Mutating a minibinder against a Bacteroidota TonB C-terminal domain-containing protein

Target sequence: MFRIMLFAAVLLLYYPAHGQKPVKLTEANEIIAFAKKQLDQGLQADGDITEFVVKKQIKGHFNVDLSFDERGKVVSVYFVDKQAPDLRTVTVFRNYLNEYSFNIKAPKGRKYKFNYDFNFN

Starting binder, 74 residues: NRGDFDAERYDYLSREELRRFQRIFFFLYYRLGLSREASASLAEKILLEIIIILQGILASAAFDDDESEEALAQ

Co-folded model of the target and the binder:
Amino acid sequence: MFRIMLFAAVLLLYYPAHGQKPVKLTEANEIIAFAKKQLDQGLQADGDITEFVVKKQIKGHFNVDLSFDERGKVVSVYFVDKQAPDLRTVTVFRNYLNEYSFNIKAPKGRKYKFNYDFNFN
Amino acid sequence: NRGDFDAERYDYLSREELRRFQRIFFFLYYRLGLSREASASLAEKILLEIIIILQGILASAAFDDDESEEALAQ
């Protein structure tokens, strides 16, 4: 008897990823404002970004240019300015941001870009 | 310690980044004769600067043409 316990792994993995329905937006300024607000919320004491940076002990100031596609997936991360960076901190945070997604649906055919300043004590 | 350097310490690097680190580290350690710790520390700083420069080049290219073109658009 061969049994694949895949149903348990799927249940555990998929549910957090299915959190919220994406917000449909069509105006670029609203799309960028939503993305900034999601970052602001993720940086609250209980936010997802805060949880990650505490867990990984990320410190420093990061001025970042972010670009994302119509599905809200980050496609480009550029650190414009940062203080006291080390290889681990920069690459760990970059890798996190490269996999980050905004809960948004936007018009196809362009990338949405903006600058954001992360400040981690 | 048995490996030339502790690859698990750099598990956050991509394969390409790790190979680039190794080349820099081995140059500093074997050709310049720096200590293991100094070679690792300096290789980390050098690799970080390379990563920042490459990110700037890639970001500049991505921001310049993505809004007007699908790469395969025709």

The site on this TonB domain-containing protein included a helix bearing L87, R88, T91, V92 and R94, strands bearing Y78 and K113, and a loop bearing R110 and K111. All structures and binding effects described here were predicted, not measured. Each variant was compared with its parent, the best binder up to that point.

Variant 1 combined R15->P, L58->K and E67->Y. Only E67 had a steady contact, a salt bridge to target R110. The mutations were predicted to boost binding and were carried forward. Y67 lay against target A28, R110 and Y112, while K58 grazed target V75 and P15 made no lasting contact. The ring's broader packing probably helped, though it was not tested alone.

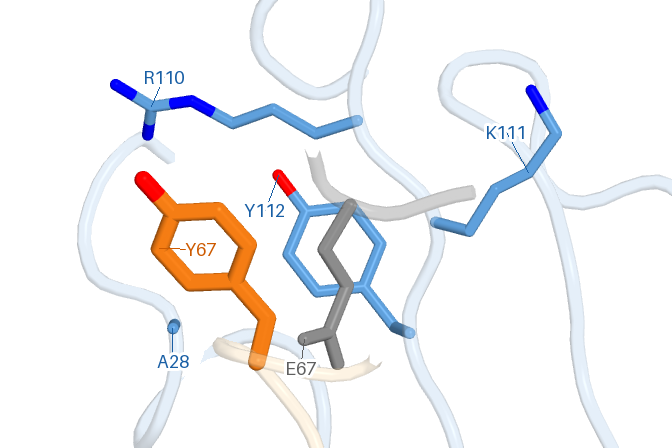
E67->Y, with the old side chain in gray, the new in orange, and target A28, R110, K111 and Y112 in blue. These views use one predicted model apiece and draw its polar contacts as dashes; the text follows the consensus of the predictions, so the two can differ.

Variant 2 carried Y12->F, Q55->P and F63->D. In the parent, loop residue Y12 covered target L87, R88, T91 and V92 and had a backbone hydrogen bond to target N95, Q55 met target R94, and F63 had no steady partner. The variant was predicted to bind less strongly. F12 lost target V92 and N95, and P55 and D63 only skimmed the surface. Proline may also have distorted binder helix 2.

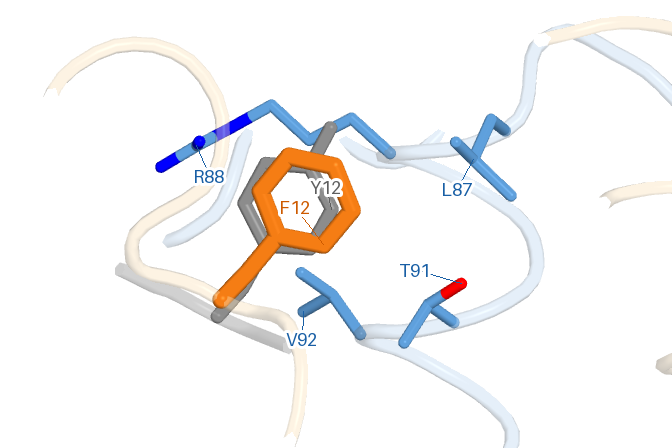
Y12->F beside target L87, R88, T91 and V92.

Variant 3 made E17->S in helix 1, where the glutamate had paired with target R94. Modelled binding worsened. S17 held no steady contact, suggesting that a short, neutral side chain could not replace the salt bridge.

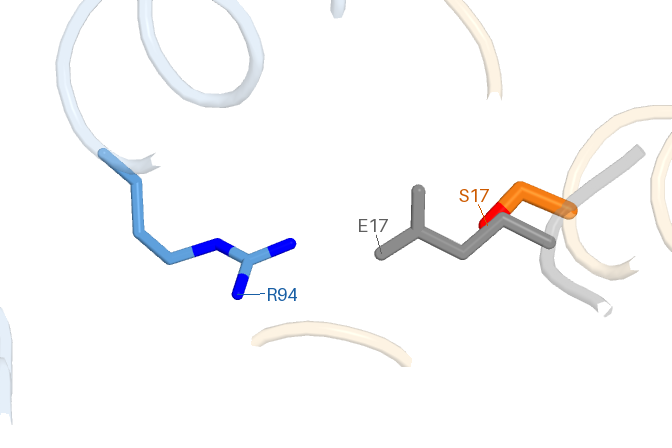
E17->S with target R94.

Variant 4 introduced L13->W, E44->D and L47->M at a loop position and two helix 2 positions, all touching target L87. Predicted affinity fell sharply. No reliable bound structure emerged, so disrupted packing around that leucine was only a guess.

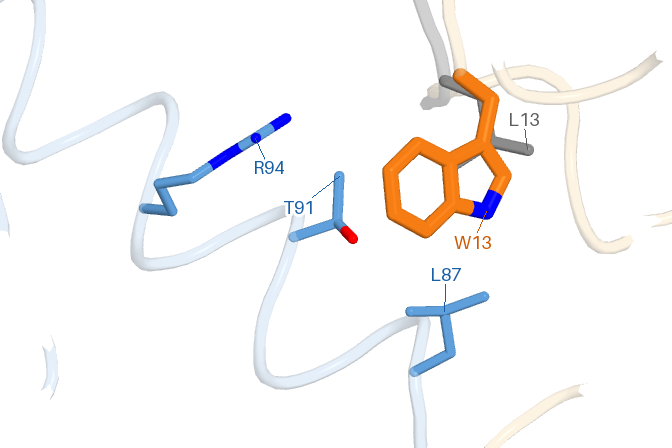
L13->W near target L87, T91 and R94.

Variant 5 paired E44->I with I52->V in helix 2. E44 had rested on target L87, and I52 had brushed target Y78, F79 and K82. In the calculation, the pair severely compromised binding. The binder could not be placed with confidence, and the two effects could not be separated.

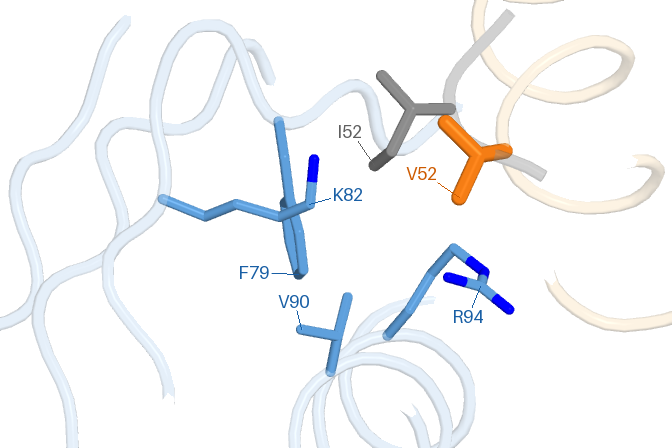
I52->V with target F79, K82, V90 and R94.

Variant 6 carried Y12->M, at the tyrosine covering the target helix, and I51->T, where isoleucine had lightly touched target L87, T91 and R94. It was predicted to bind more weakly than the parent. M12 kept the tyrosine's partners, but T51 grazed only target R94. Binder residues 9 to 11 gained contacts while L48 and A59 lost some, so helix 2 may have sat less snugly.

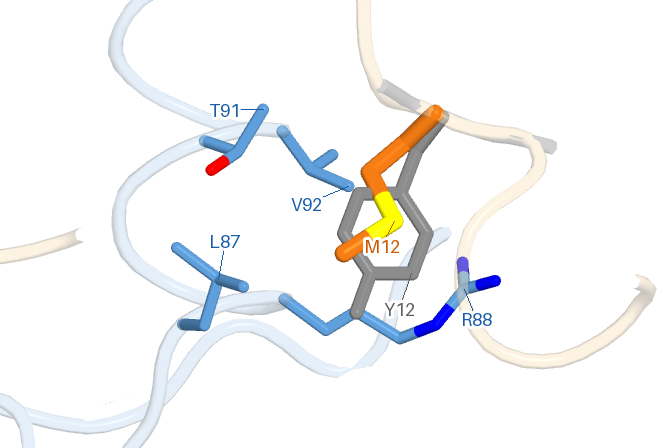
Y12->M beside target L87, R88, T91 and V92.

Variant 7 changed the same tyrosine alone, Y12->W. Computed binding worsened. W12 still covered target L87, R88, T91 and V92, but the hydrogen bond to target N95 was gone. The larger ring perhaps shifted the binder loop.

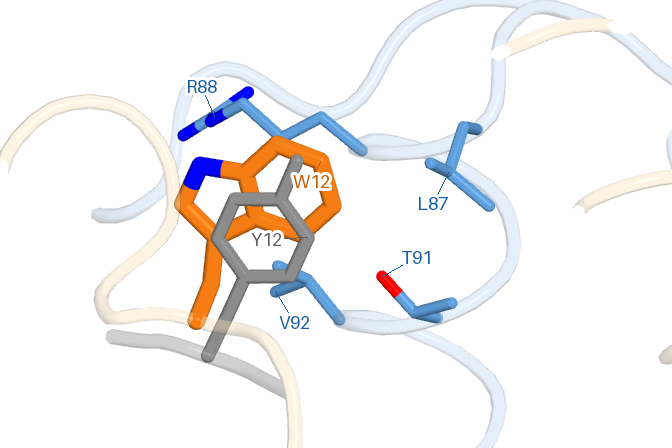
Y12->W with target L87, R88, T91 and V92.

Variant 8 introduced R31->D, R36->Q and S68->D. Neither arginine had a steady contact, and loop residue S68 had skimmed target I32 and K113. Predicted affinity fell. D68 gained a salt bridge to target R110, a backbone hydrogen bond with target K111 and packing against target Y112. However, binder Y67 left target A28 and R110, and binder E69 lost its salt bridge to target K36. The new contacts may have displaced better ones.

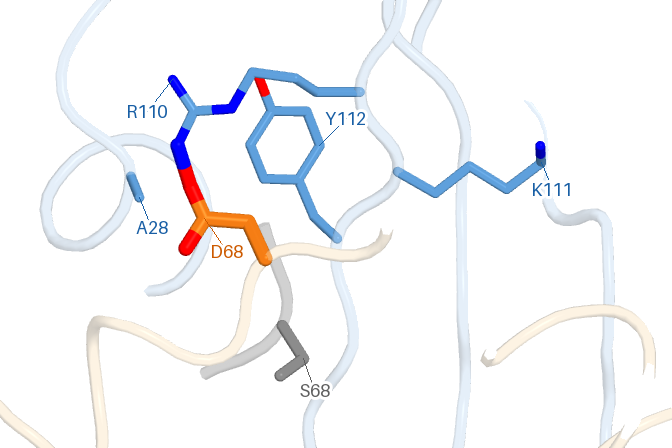
S68->D near target A28, R110, K111 and Y112.

Variant 9 combined E44->M and G56->N in helix 2, where E44 had leaned on target L87 and G56 had just reached target Y78. The pair was predicted to compromise binding badly. Asparagine might have crowded that tyrosine, but there was no dependable pose to check.

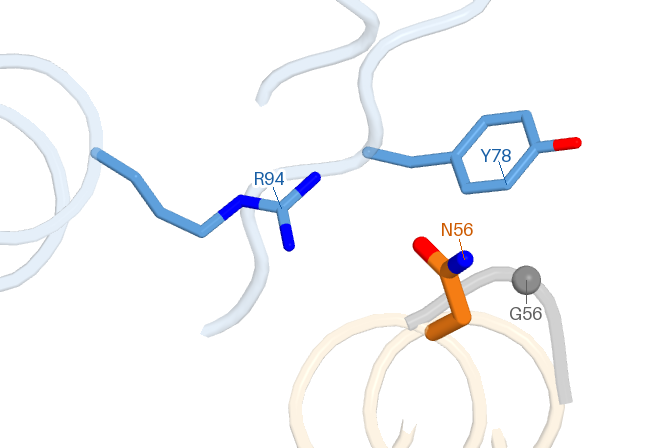
G56->N with target Y78 and R94.

Variant 10 made A59->T, at a helix 2 alanine set against target Y78. It bound less strongly than the parent in the prediction. T59 kept that contact and binder E69 gained one with target I32, so the contacts did not explain the loss. Threonine's lower preference for helices was one possibility.

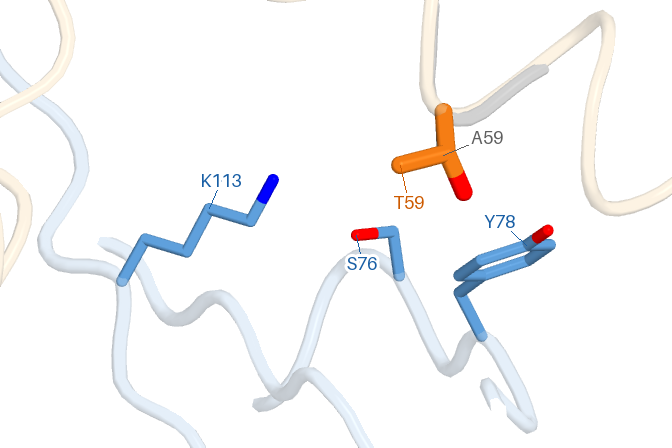
A59->T beside target S76, Y78 and K113.

Variant 11 carried Y12->E, L48->V and Q55->W. Y12 had covered the target helix, L48 had met target D86, L87 and V90, and Q55 had met target R94. Modelled binding worsened greatly. The complex was too uncertain to read, though a charge at 12 and a shorter side chain at 48 could both have cost hydrophobic packing.

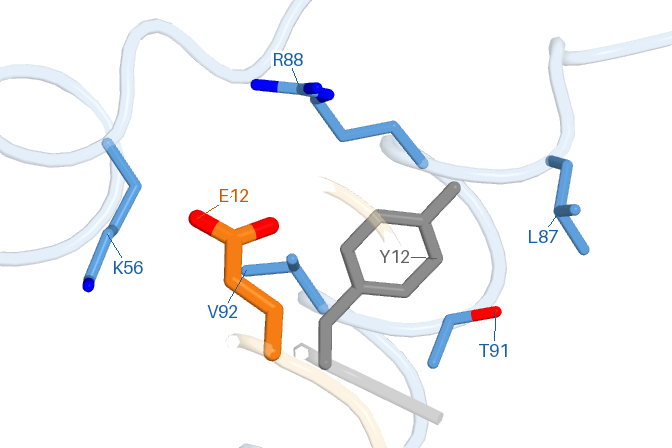
Y12->E near target L87, R88, T91 and V92.

Variant 12 introduced E44->F, next to target L87, and S68->V, where serine had grazed target I32 and K113. Computed affinity dropped steeply, again without a trustworthy pose. Each hydrophobic replacement of E44 had now accompanied a large loss, hinting that glutamate mattered there, although none was made alone.

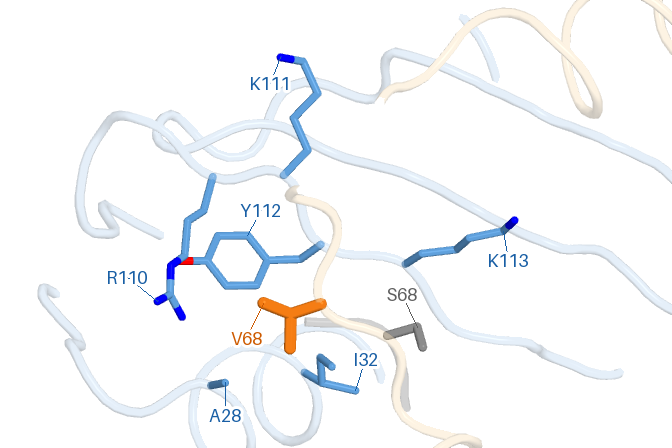
S68->V with target I32, R110, Y112 and K113.

Variant 13 paired L47->Y with E69->D. L47 had touched target L87. E69, in helix 3, had a salt bridge to target K36, a backbone hydrogen bond with target K113 and packing against target F114. The pair was predicted to weaken binding. Y47 still met target L87, which exchanged binder L13 for F21, but D69 made only glancing contacts. Aspartate was probably too short to hold the glutamate's arrangement.

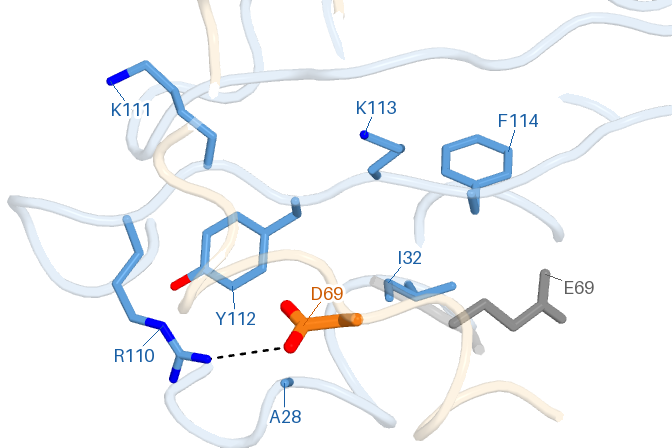
E69->D near target I32, Y112, K113 and F114.

Variant 14 carried Y29->R, at a helix 1 position without steady contact, and L47->Q, at the leucine touching target L87. It was predicted to bind more strongly and became the parent. R29 found no partner, and Q47 still lay against target L87. Binder F21 replaced L13 on that leucine, and binder I51 settled against target R94. Glutamine may have suited a partly exposed position, packing with its carbons while leaving its amide in water, but Y29->R could also have contributed.

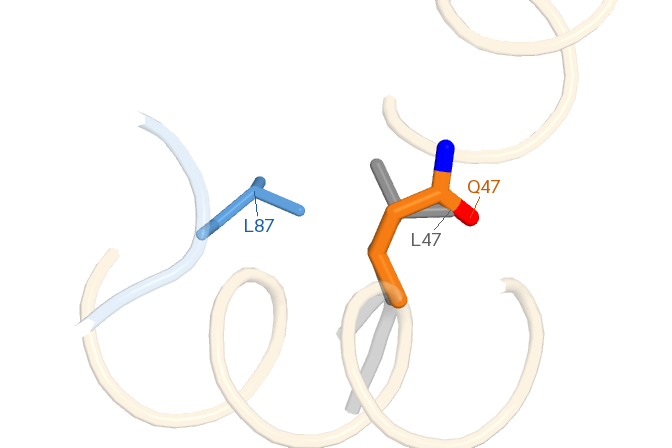
L47->Q beside target L87.

Variant 15 made Q55->M in helix 2, where the glutamine now touched target Y78 and R94. Modelled binding improved, and the mutation was kept. M55 retained both partners and added target F79. Elsewhere, binder D66 met target K111, and binder Y12 lost its hydrogen bond to target N95, which therefore seemed dispensable. A flexible, nonpolar side chain likely suited the aromatic patch better than an amide.

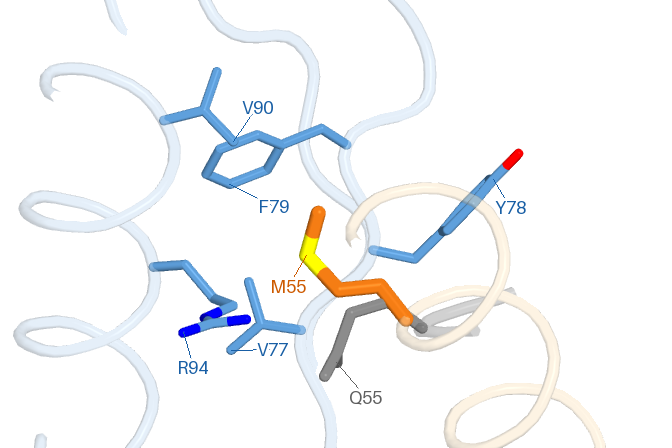
Q55->M with target V77, Y78, F79, V90 and R94.

Variant 16 introduced E44->D and I52->V, at residues resting on target L87 and F79, respectively. Predicted affinity fell. D44 scarcely reached target L87, and V52 met target K82 instead of F79. Shortening both side chains probably loosened the fit of helix 2.

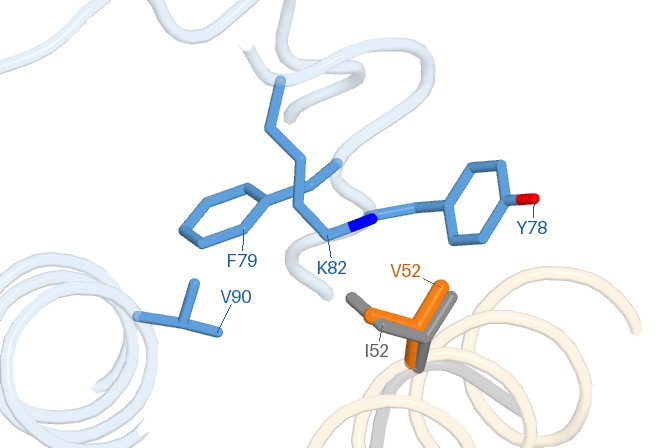
I52->V near target Y78, F79, K82 and V90.

The best design was variant 15, carrying R15->P, Y29->R, L47->Q, Q55->M, L58->K and E67->Y. It was predicted to bind far better than the starting binder, with a confidently modelled interface.

Final sequence: NRGDFDAERYDYLSPEELRRFQRIFFFLRYRLGLSREASASLAEKIQLEIIIILMGIKASAAFDDDYSEEALAQ

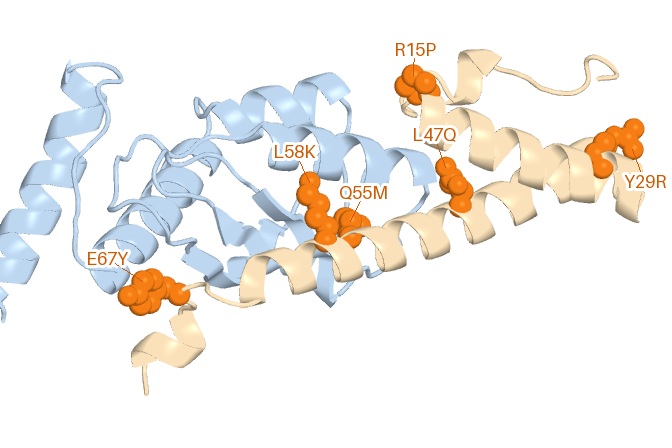
The final complex, with the target in pale blue, the binder in pale orange and the side chains that differ from the start as orange spheres.

The predictions favored a binder that surrounded target L87 with Y12, F21, E44, Q47 and L48 and offered target R94 a glutamate at 17. Tyrosine did better than tryptophan at 12. Against target Y78 and F79, they favored nonpolar side chains of fitting size: isoleucine at 52, methionine at 55 and a small alanine at 59. Along target R110 to F114, they favored an aromatic residue at 67 and a glutamate at 69 long enough to reach target K36, both also making backbone hydrogen bonds. Only the preferences at 12, 17, 55 and 59 rested on single mutations. The predictions argued against removing the charge at 17, replacing E44, putting proline in helix 2, shortening side chains that already reached their partners, and adding contacts at 68 at its neighbors' expense.